The target was a putative galactitol-specific IIB component of a PTS system, from the Terrabacteria group.

Target sequence: MKKCKILCVCGSGTVSSAMVAGKITEQLNERGWEVHAVETSPNGVETALSGDTYDLIACVSPVYQDFGIPKVNAVGMLTGMSENQVIEECLKILDNK

Starting minibinder sequence: SRRLDDLDDDDLDEEVIEIIDWAREFARQLDRAARNAIRKIIEEARRTGDIGLVVRRIDLIRRRFRTIYRETLEELREVLERRRRRRGS

Structure prediction before any mutation:
């Protein structure tokens, strides 16, 4: 399996980033990717990125700043219909790493 | 700089416009996700016949997405404030 590391960003009072991270992990596993997903809050993004290398940032809460790492709007993982679009965007990024 | 093609630093700056457009696009994606969630709830209710649960589930979705909309506005405000601090140094 190919390996990737994903930072999932979720704010307080929203659907847990753990749920979105789990769904992305499961679906990317089905496509041949071993996923290491790390969760953080919007305020924790800079600290997380300083401590490790990530292939993409999955935003359940909005993150404007450009950290030089591709961002994916992952709110579609909260529904069953938009999940394919989120996963295809992730795959586009990962297949070009 | 106060040239017309550079826009006003605080009001019409290209960076401010980009930040606002980013927030609008994020909000559009939130709206699409919420509509998809509601559609999925309705399809499930058709299969089970449980209409009483539909209102509760839709209310939960609206509450979740309202929180994310609020966070989007908060991030917009924070990004604009950080920009002002950098330019005011």
């Amino acid at each position: 399996m190919k390996k990737c590391k994903i930072l999932c960003v979720c704010g307080s009072g929203t659907v847990s980033s753990a749920m979105v991270a789990g769904k992305i992990t499961e679906q990317l596993n089905e496509r041949g990717w071993e996923v290491h997903a790390v969760e953080t809050s919007p305020n924790g993004v800079e600290t997380a990125l300083s401590g490790d290398t990530y292939d993409l940032i999955a935003c359940v809460s909005p993150v404007y700043q450009d950290f030089g790492i591709p961002k994916v709007n992952a709110v579609g993982m909260l529904t069953g219909m938009s999940e394919n679009q989120v996963i295809e965007e992730c795959l586009k990024i990962l297949d070009n790493k | 700089s106060r040239r017309l093609d550079d826009l006003d630093d605080d009001d019409l700056d290209e960076e401010v416009i980009e930040i606002i457009d980013w927030a609008r696009e994020f909000a559009r994606q939130l709206d699409r996700a919420a509509r998809n969630a509601i559609r999925k709830i309705i399809e499930e209710a058709r299969r089970t016949g449980d209409i009483g649960l539909v209102v509760r589930r839709i209310d939960l979705i609206r509450r979740r997405f309202r929180t994310i909309y609020r966070e989007t506005l908060e991030e917009l405000r924070e990004v604009l404030e950080r920009r002002r601090r950098r330019r005011g140094s």

All structures and binding outcomes described here were predicted by computation, and none was measured.

The first step was F65W, and the variant, modelled with the target, was seemingly a weaker binder. F65, on the binder's second helix, had rested against the target's L78. The tryptophan variant could not be placed reliably, so its contacts were unknown, but the larger indole may have been too bulky for the space beside that leucine.

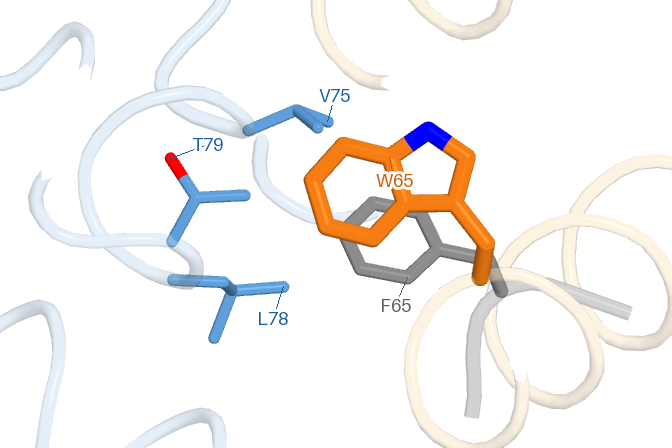
F65W near the target's V75, L78 and T79, with the old side chain in gray, the new one in orange and target residues in blue. Here and below, any dashes link polar atoms that lie close in one sampled model; a bond that most other predictions lack is treated as absent in the text.

In terms of predicted binding, A37L was a step backward from the running best, still the starting design. A37, on the binder's first helix, had sat against the target's T79, and the model found no convincing arrangement with leucine there. An alanine in contact often marks a close approach of two backbones, which a longer side chain could obstruct.

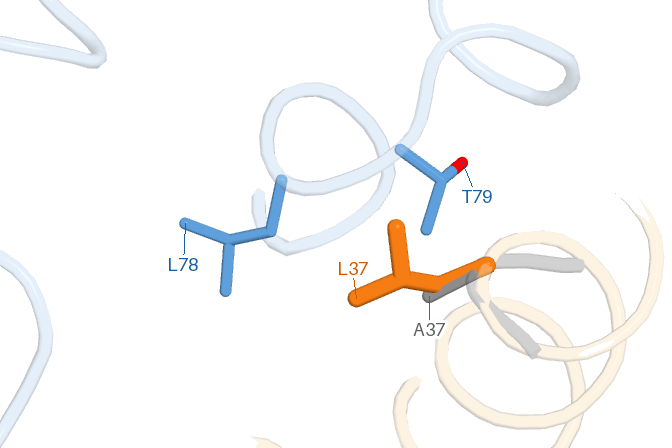
A37L laid onto the earlier design's pose, beside the target's L78 and T79.

With R39H, the binder was expected to hold the target about as before. R39, on the first helix, had only grazed the target's M81, so there was probably little to lose. The variant's position on the target was uncertain, however, and the substitution was not kept.

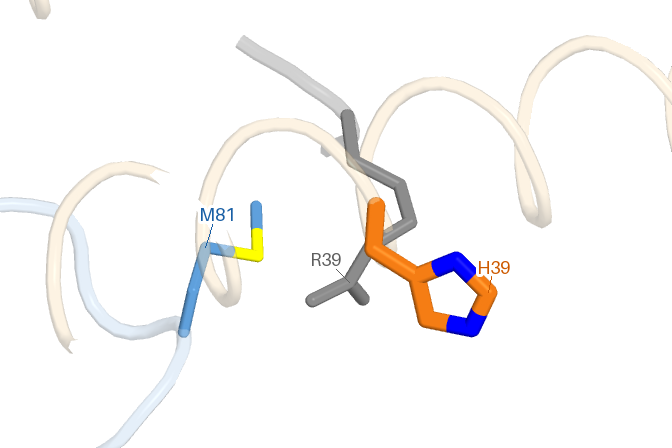
R39H beside the target's M81.

For W22H, predicted affinity declined from the running best. W22, on the binder's first helix, had lain across the target's loop residues P62, V63 and Y64. No dependable pose emerged with histidine, whose smaller, more polar ring would presumably cover this greasy stretch less well.

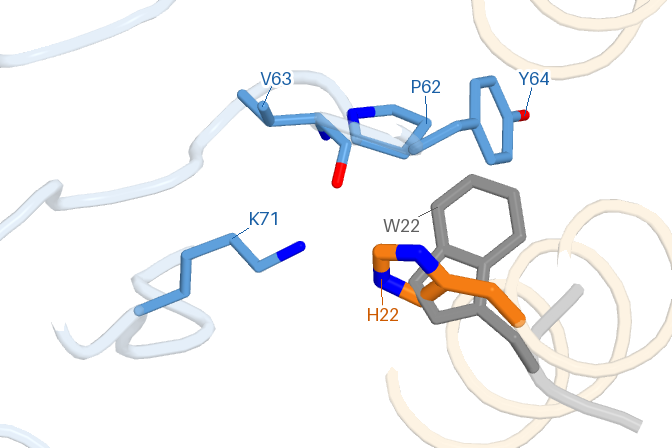
W22H with the target's P62, V63, Y64 and K71.

After E75W, modelled binding was tentatively reduced. E75, on the binder's second helix, had leaned on the target's P62 and hydrogen-bonded to the backbone of its Y64. The variant's placement was unresolved, but tryptophan cannot accept a hydrogen bond as a carboxylate does, and that loss was a likely cost.

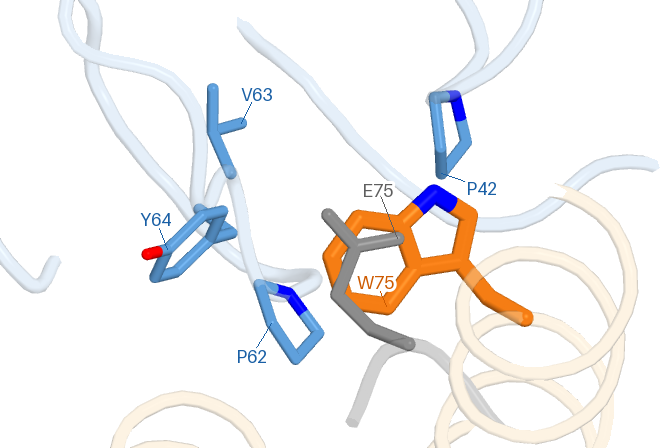
E75W with the target's P42, P62, V63 and Y64.

Carrying F26M/N36L, the modelled complex appeared less stable than the running best. On the first helix, F26 had met the target's S61, P62, N73 and V75, while N36 had touched its M81 and hydrogen-bonded to its S82. The pair gave up both a flat ring and a polar amide, and left no trustworthy pose. Either substitution could have been responsible.

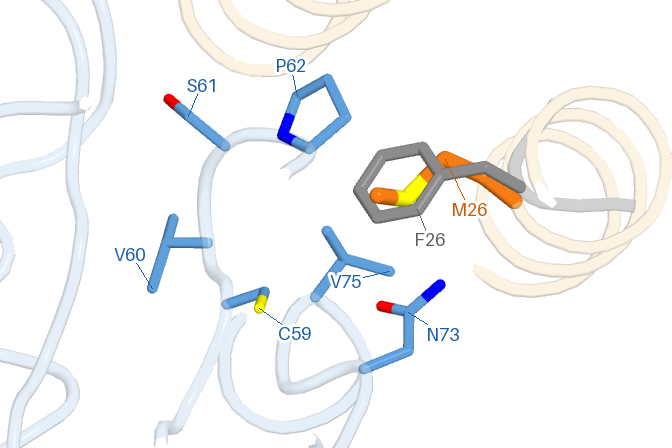
F26M laid onto the earlier design's pose, among the target's C59, V60, S61, P62, N73 and V75.

The A33D/R82Y variant also came out as a weaker binder in the model. The binder's A33, on the first helix, had been just within reach of the target's V75, G76 and T79, whereas its R82, on the second, had no consistent contact. Putting a charge against that largely nonpolar surface was a plausible penalty, though the docking was uncertain and the substitutions were not separated.

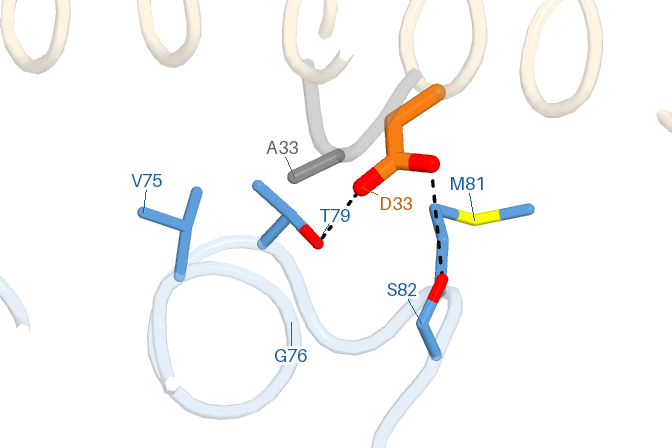
A33D near the target's V75, G76, T79, M81 and S82.

For predicted binding, K40E/R63L was an improvement over the running best. K40, on the binder's first helix, had only brushed the target's M81. The glutamate hydrogen-bonded to the target's T79 and to the backbone of G80 and M81, nestling against the latter two, and the binder's E71 picked up contact with the target's P62. Position 63, on the second helix, made no lasting contact as either residue. A carboxylate suits exposed backbone amides, which made E40 the likelier contributor, although it was never tried alone. Both substitutions were carried forward.

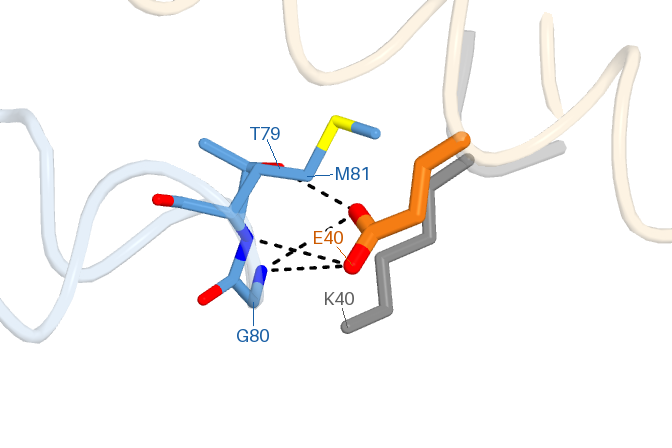
K40E with the target's T79, G80 and M81.

Once F26W was added, the binder was predicted to grip the target more tightly. In the running best, F26 had touched the target's P62, N73 and V75. The tryptophan kept these and also reached C59, V60 and S61, although the binder's T72 lost its hold on the target's P62. The broader ring apparently filled more of the space between the target's loop and the neighbouring strands. It was retained.

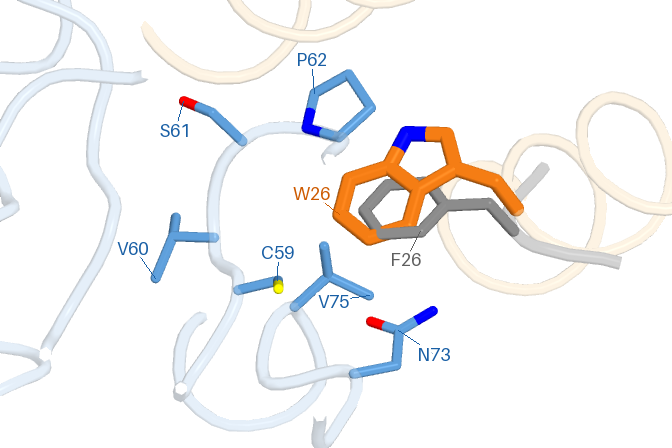
F26W among the target's C59, V60, S61, P62, N73 and V75.

With L76F, computed affinity fell below that of the running best. Neither residue at this position on the binder's second helix engaged the target. Elsewhere, the binder's N36 left the target's T79, while its E40 regained a hydrogen bond to T79 and contact with the target's G80. These mixed shifts did not explain the decline.

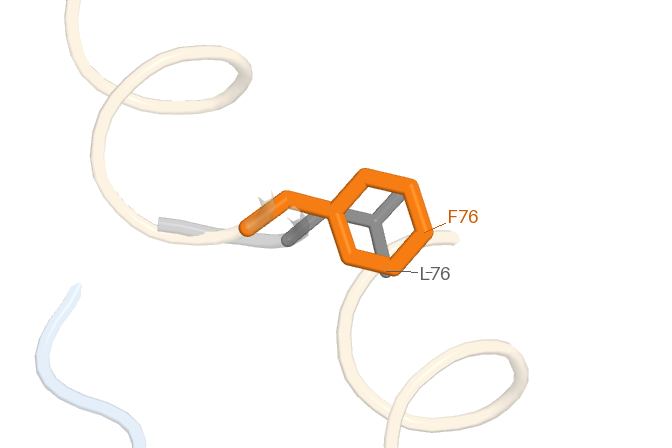
L76F, with no target residue close enough to be drawn.

Predicted binding after E75D was sharply reduced. The binder's E75 had lain against the target's P62 and Y64 and hydrogen-bonded to the Y64 backbone, and the aspartate variant could not be docked with any certainty. Aspartate keeps the charge but is shorter by a methylene. Taken with E75W, this suggested that the site needed an acceptor held at glutamate's reach.

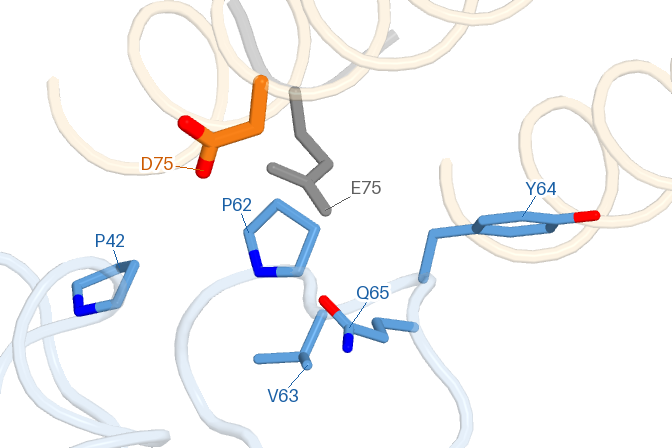
E75D laid onto the earlier design's pose, near the target's P42, P62, V63, Y64 and Q65.

With W22F/I61L, the modelled complex appeared far less stable than the running best. The binder's I61, on the second helix, had not been in regular contact, while its W22 had covered the target's P62, V63 and Y64. There was no reliable pose to inspect. The smaller ring at position 22 was the natural suspect, as it had been with histidine, though it was not isolated here.

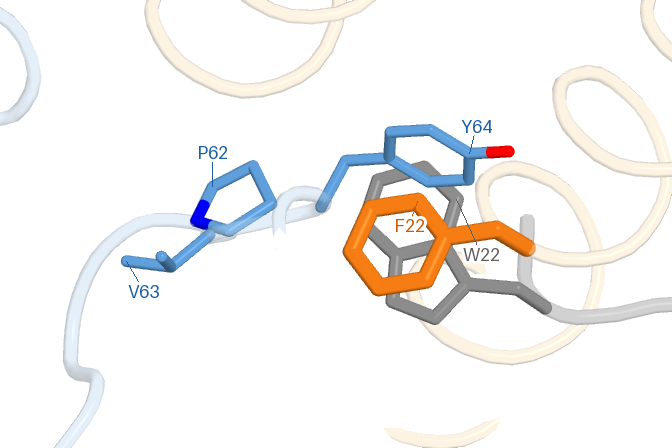
W22F with the target's P62, V63 and Y64.

The W22M/I68E variant was seemingly a much weaker binder in the model, which could not settle on a placement. It removed the same tryptophan from the target's loop and put a charge on the binder's second helix, where I68 had lightly touched the target's V60 and L78. Losing the ring and setting a carboxylate beside nonpolar side chains could each have been costly.

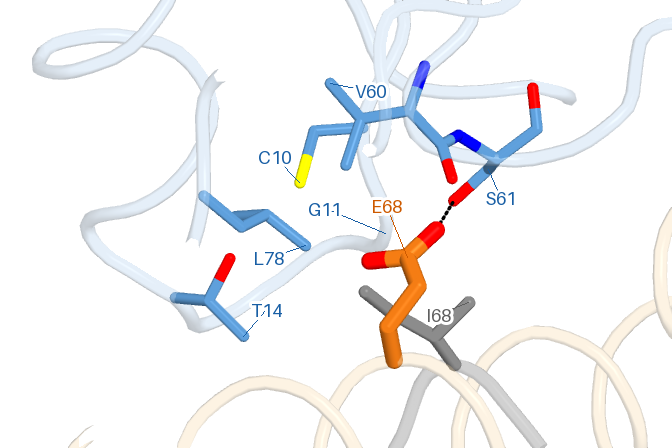
I68E near the target's C10, G11, T14, V60, S61 and L78.

In binding terms, I61L/L76F was predicted to be a setback. Neither binder position engaged the target before or after. The binder's A37 and F65 gained contact with the target's T79 and V75, respectively, while its N36 lost T79 and its E71 lost P62. Since L76F had already fared worse alone, the phenylalanine was the likelier cause, perhaps through packing within the binder.

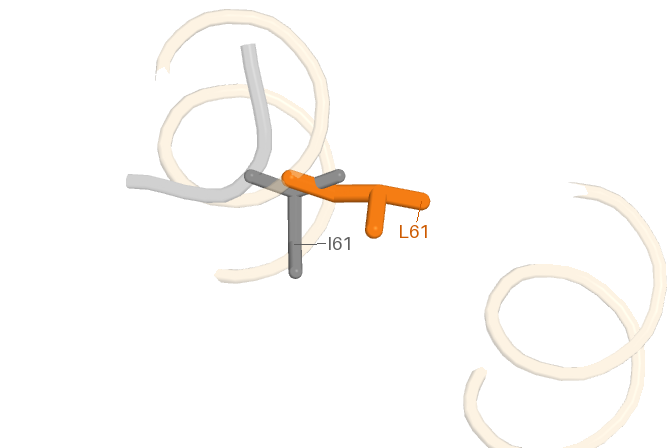
I61L, with no target residue near enough to be shown.

Given I68W/V79A, the binder was expected to hold the target far more loosely. Where I68 had skimmed the target's V60 and L78, the tryptophan pressed against its V15, V75 and L78. The binder's position 79, on the second helix, still met the target's Y64 as alanine. However, the binder's R64 lost the target's M19, and its F65 lost L78. The indole may have won its contacts by displacing its neighbours, though the smaller side chain at 79 could also have contributed.

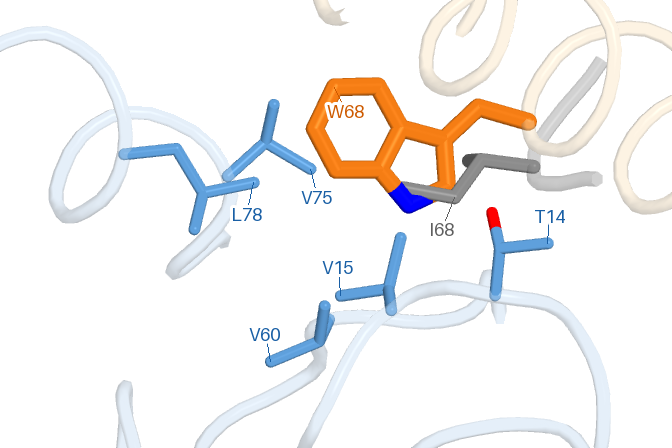
I68W among the target's T14, V15, V60, V75 and L78.

For A33I/I61L, predicted affinity rose above that of the running best. The binder's position 33 stayed against the target's V75, now with a larger nonpolar side chain, and L61 reached the target's T79, which I61 had not. The binder's R64 gained a hydrogen bond to the target's L78 backbone, and its A37 and F65 met T79 and V75, respectively. In exchange, the binder's Q29 stopped resting against the target's N73, and its N36 left T79 and M81. The binder seemed to have settled more snugly around the target's helix, but neither substitution could be credited alone. Both were kept.

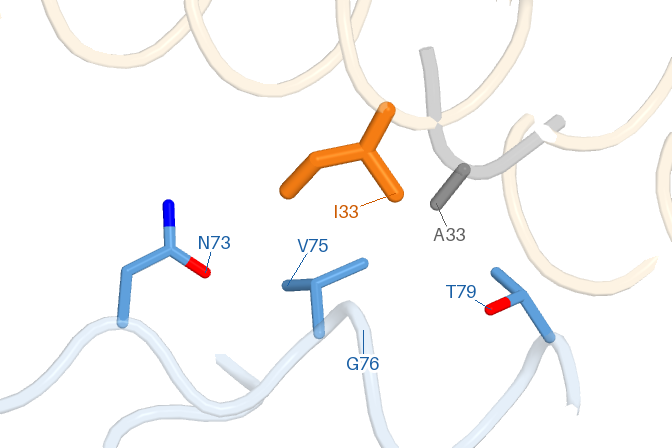
A33I with the target's N73, V75, G76 and T79.

After Q29H/E71Q, computed binding dropped steeply. Q29, on the binder's first helix, had hydrogen-bonded to the target's N73, and E71, on the second, to its S61. The variant had no credible pose. Histidine changes the reach of the polar atoms and glutamine removes the charge, so either bond, or both, might have suffered.

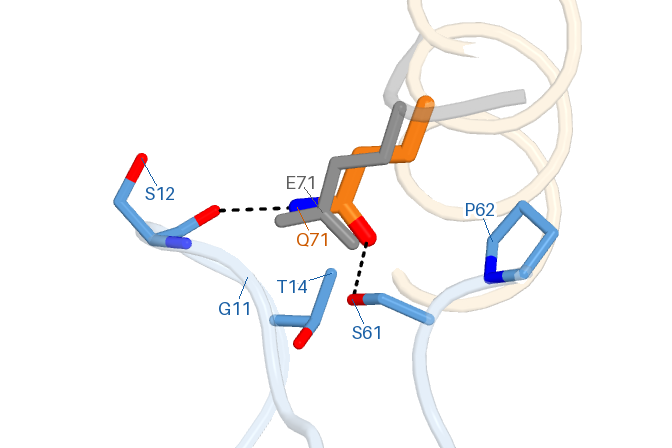
E71Q near the target's G11, S12, T14, S61 and P62.

Carrying T72L, the modelled complex appeared about as stable as the running best. Threonine and leucine at this position on the binder's second helix both rested on the target's P62. The binder's I68 gained contact with the target's L78, but its W26 lost S61 and V75. The gains and losses may have cancelled, and the threonine stayed.

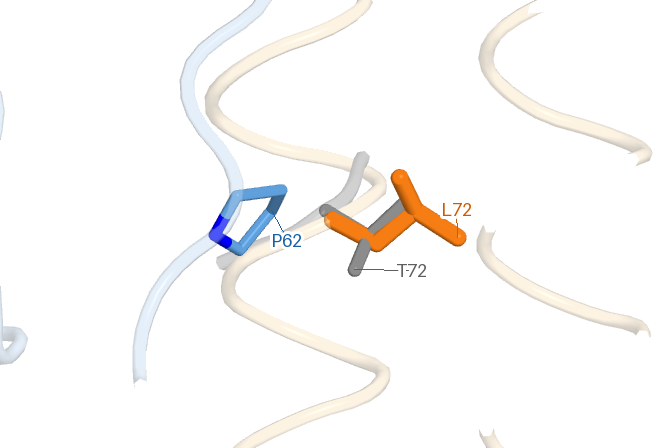
T72L beside the target's P62.

The I41Y variant, modelled with the target, was seemingly a stronger binder. I41, on the binder's first helix, had made no persistent contact. The tyrosine hydrogen-bonded to the backbone of the target's T79 and lay against its M81, although the binder's I33 drew away from the target's V75. A long ring tipped with a hydroxyl probably suited this spot, where a methionine sits beside an accessible backbone. The substitution was adopted.

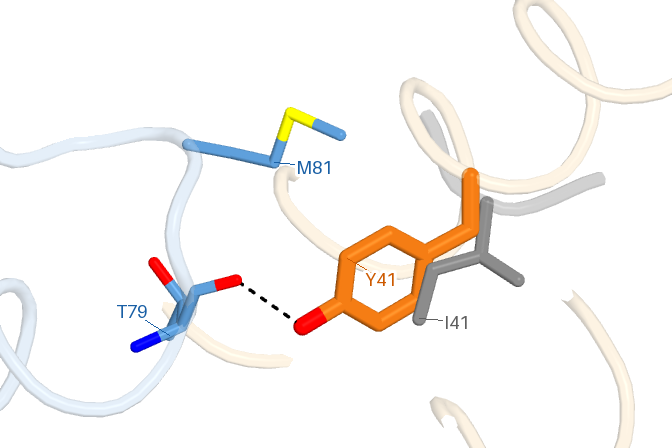
I41Y with the target's T79 and M81.

That gave the best design overall, F26W/A33I/K40E/I41Y/I61L/R63L, which had a confidently modelled interface and was predicted to bind far better than the starting design.

Final sequence: SRRLDDLDDDDLDEEVIEIIDWAREWARQLDRIARNAIREYIEEARRTGDIGLVVRRIDLLRLRFRTIYRETLEELREVLERRRRRRGS

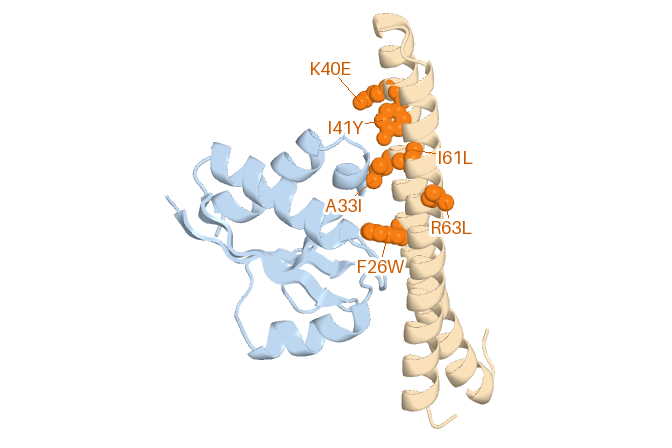
The whole final complex, with the target in pale blue, the binder in pale orange and the side chains that differ from the start as orange spheres.

The predictions favored large aromatic side chains over the target's C59 to Y64 stretch. The binder's W22 covered P62, V63 and Y64, and every variant replacing it fared worse, while its W26 spanned from that loop to N73 and V75. The binder's I19 and V79 flanked the target's Y64. Around this core, the models favored keeping well-placed polar groups: the binder's E75 for the target's Y64 backbone and, on the evidence of a paired substitution only, E71 for S61 and Q29 for N73.

Along the target's V75 to M81 stretch, they favored a small residue at binder position 37, moderate nonpolar ones at 30, 65 and 68, and side chains able to reach the target's backbone, as Y41 and R64 did. The binder's E40, I33, L61 and L63 arrived in favorable pairs, but of these only E40 kept a clear contact in the final model, with the target's M81. The predictions argued against shortening E75, adding bulk at binder positions 37, 65 or 76 and, less certainly, putting an acid at 33 or 68 or a tryptophan at 68.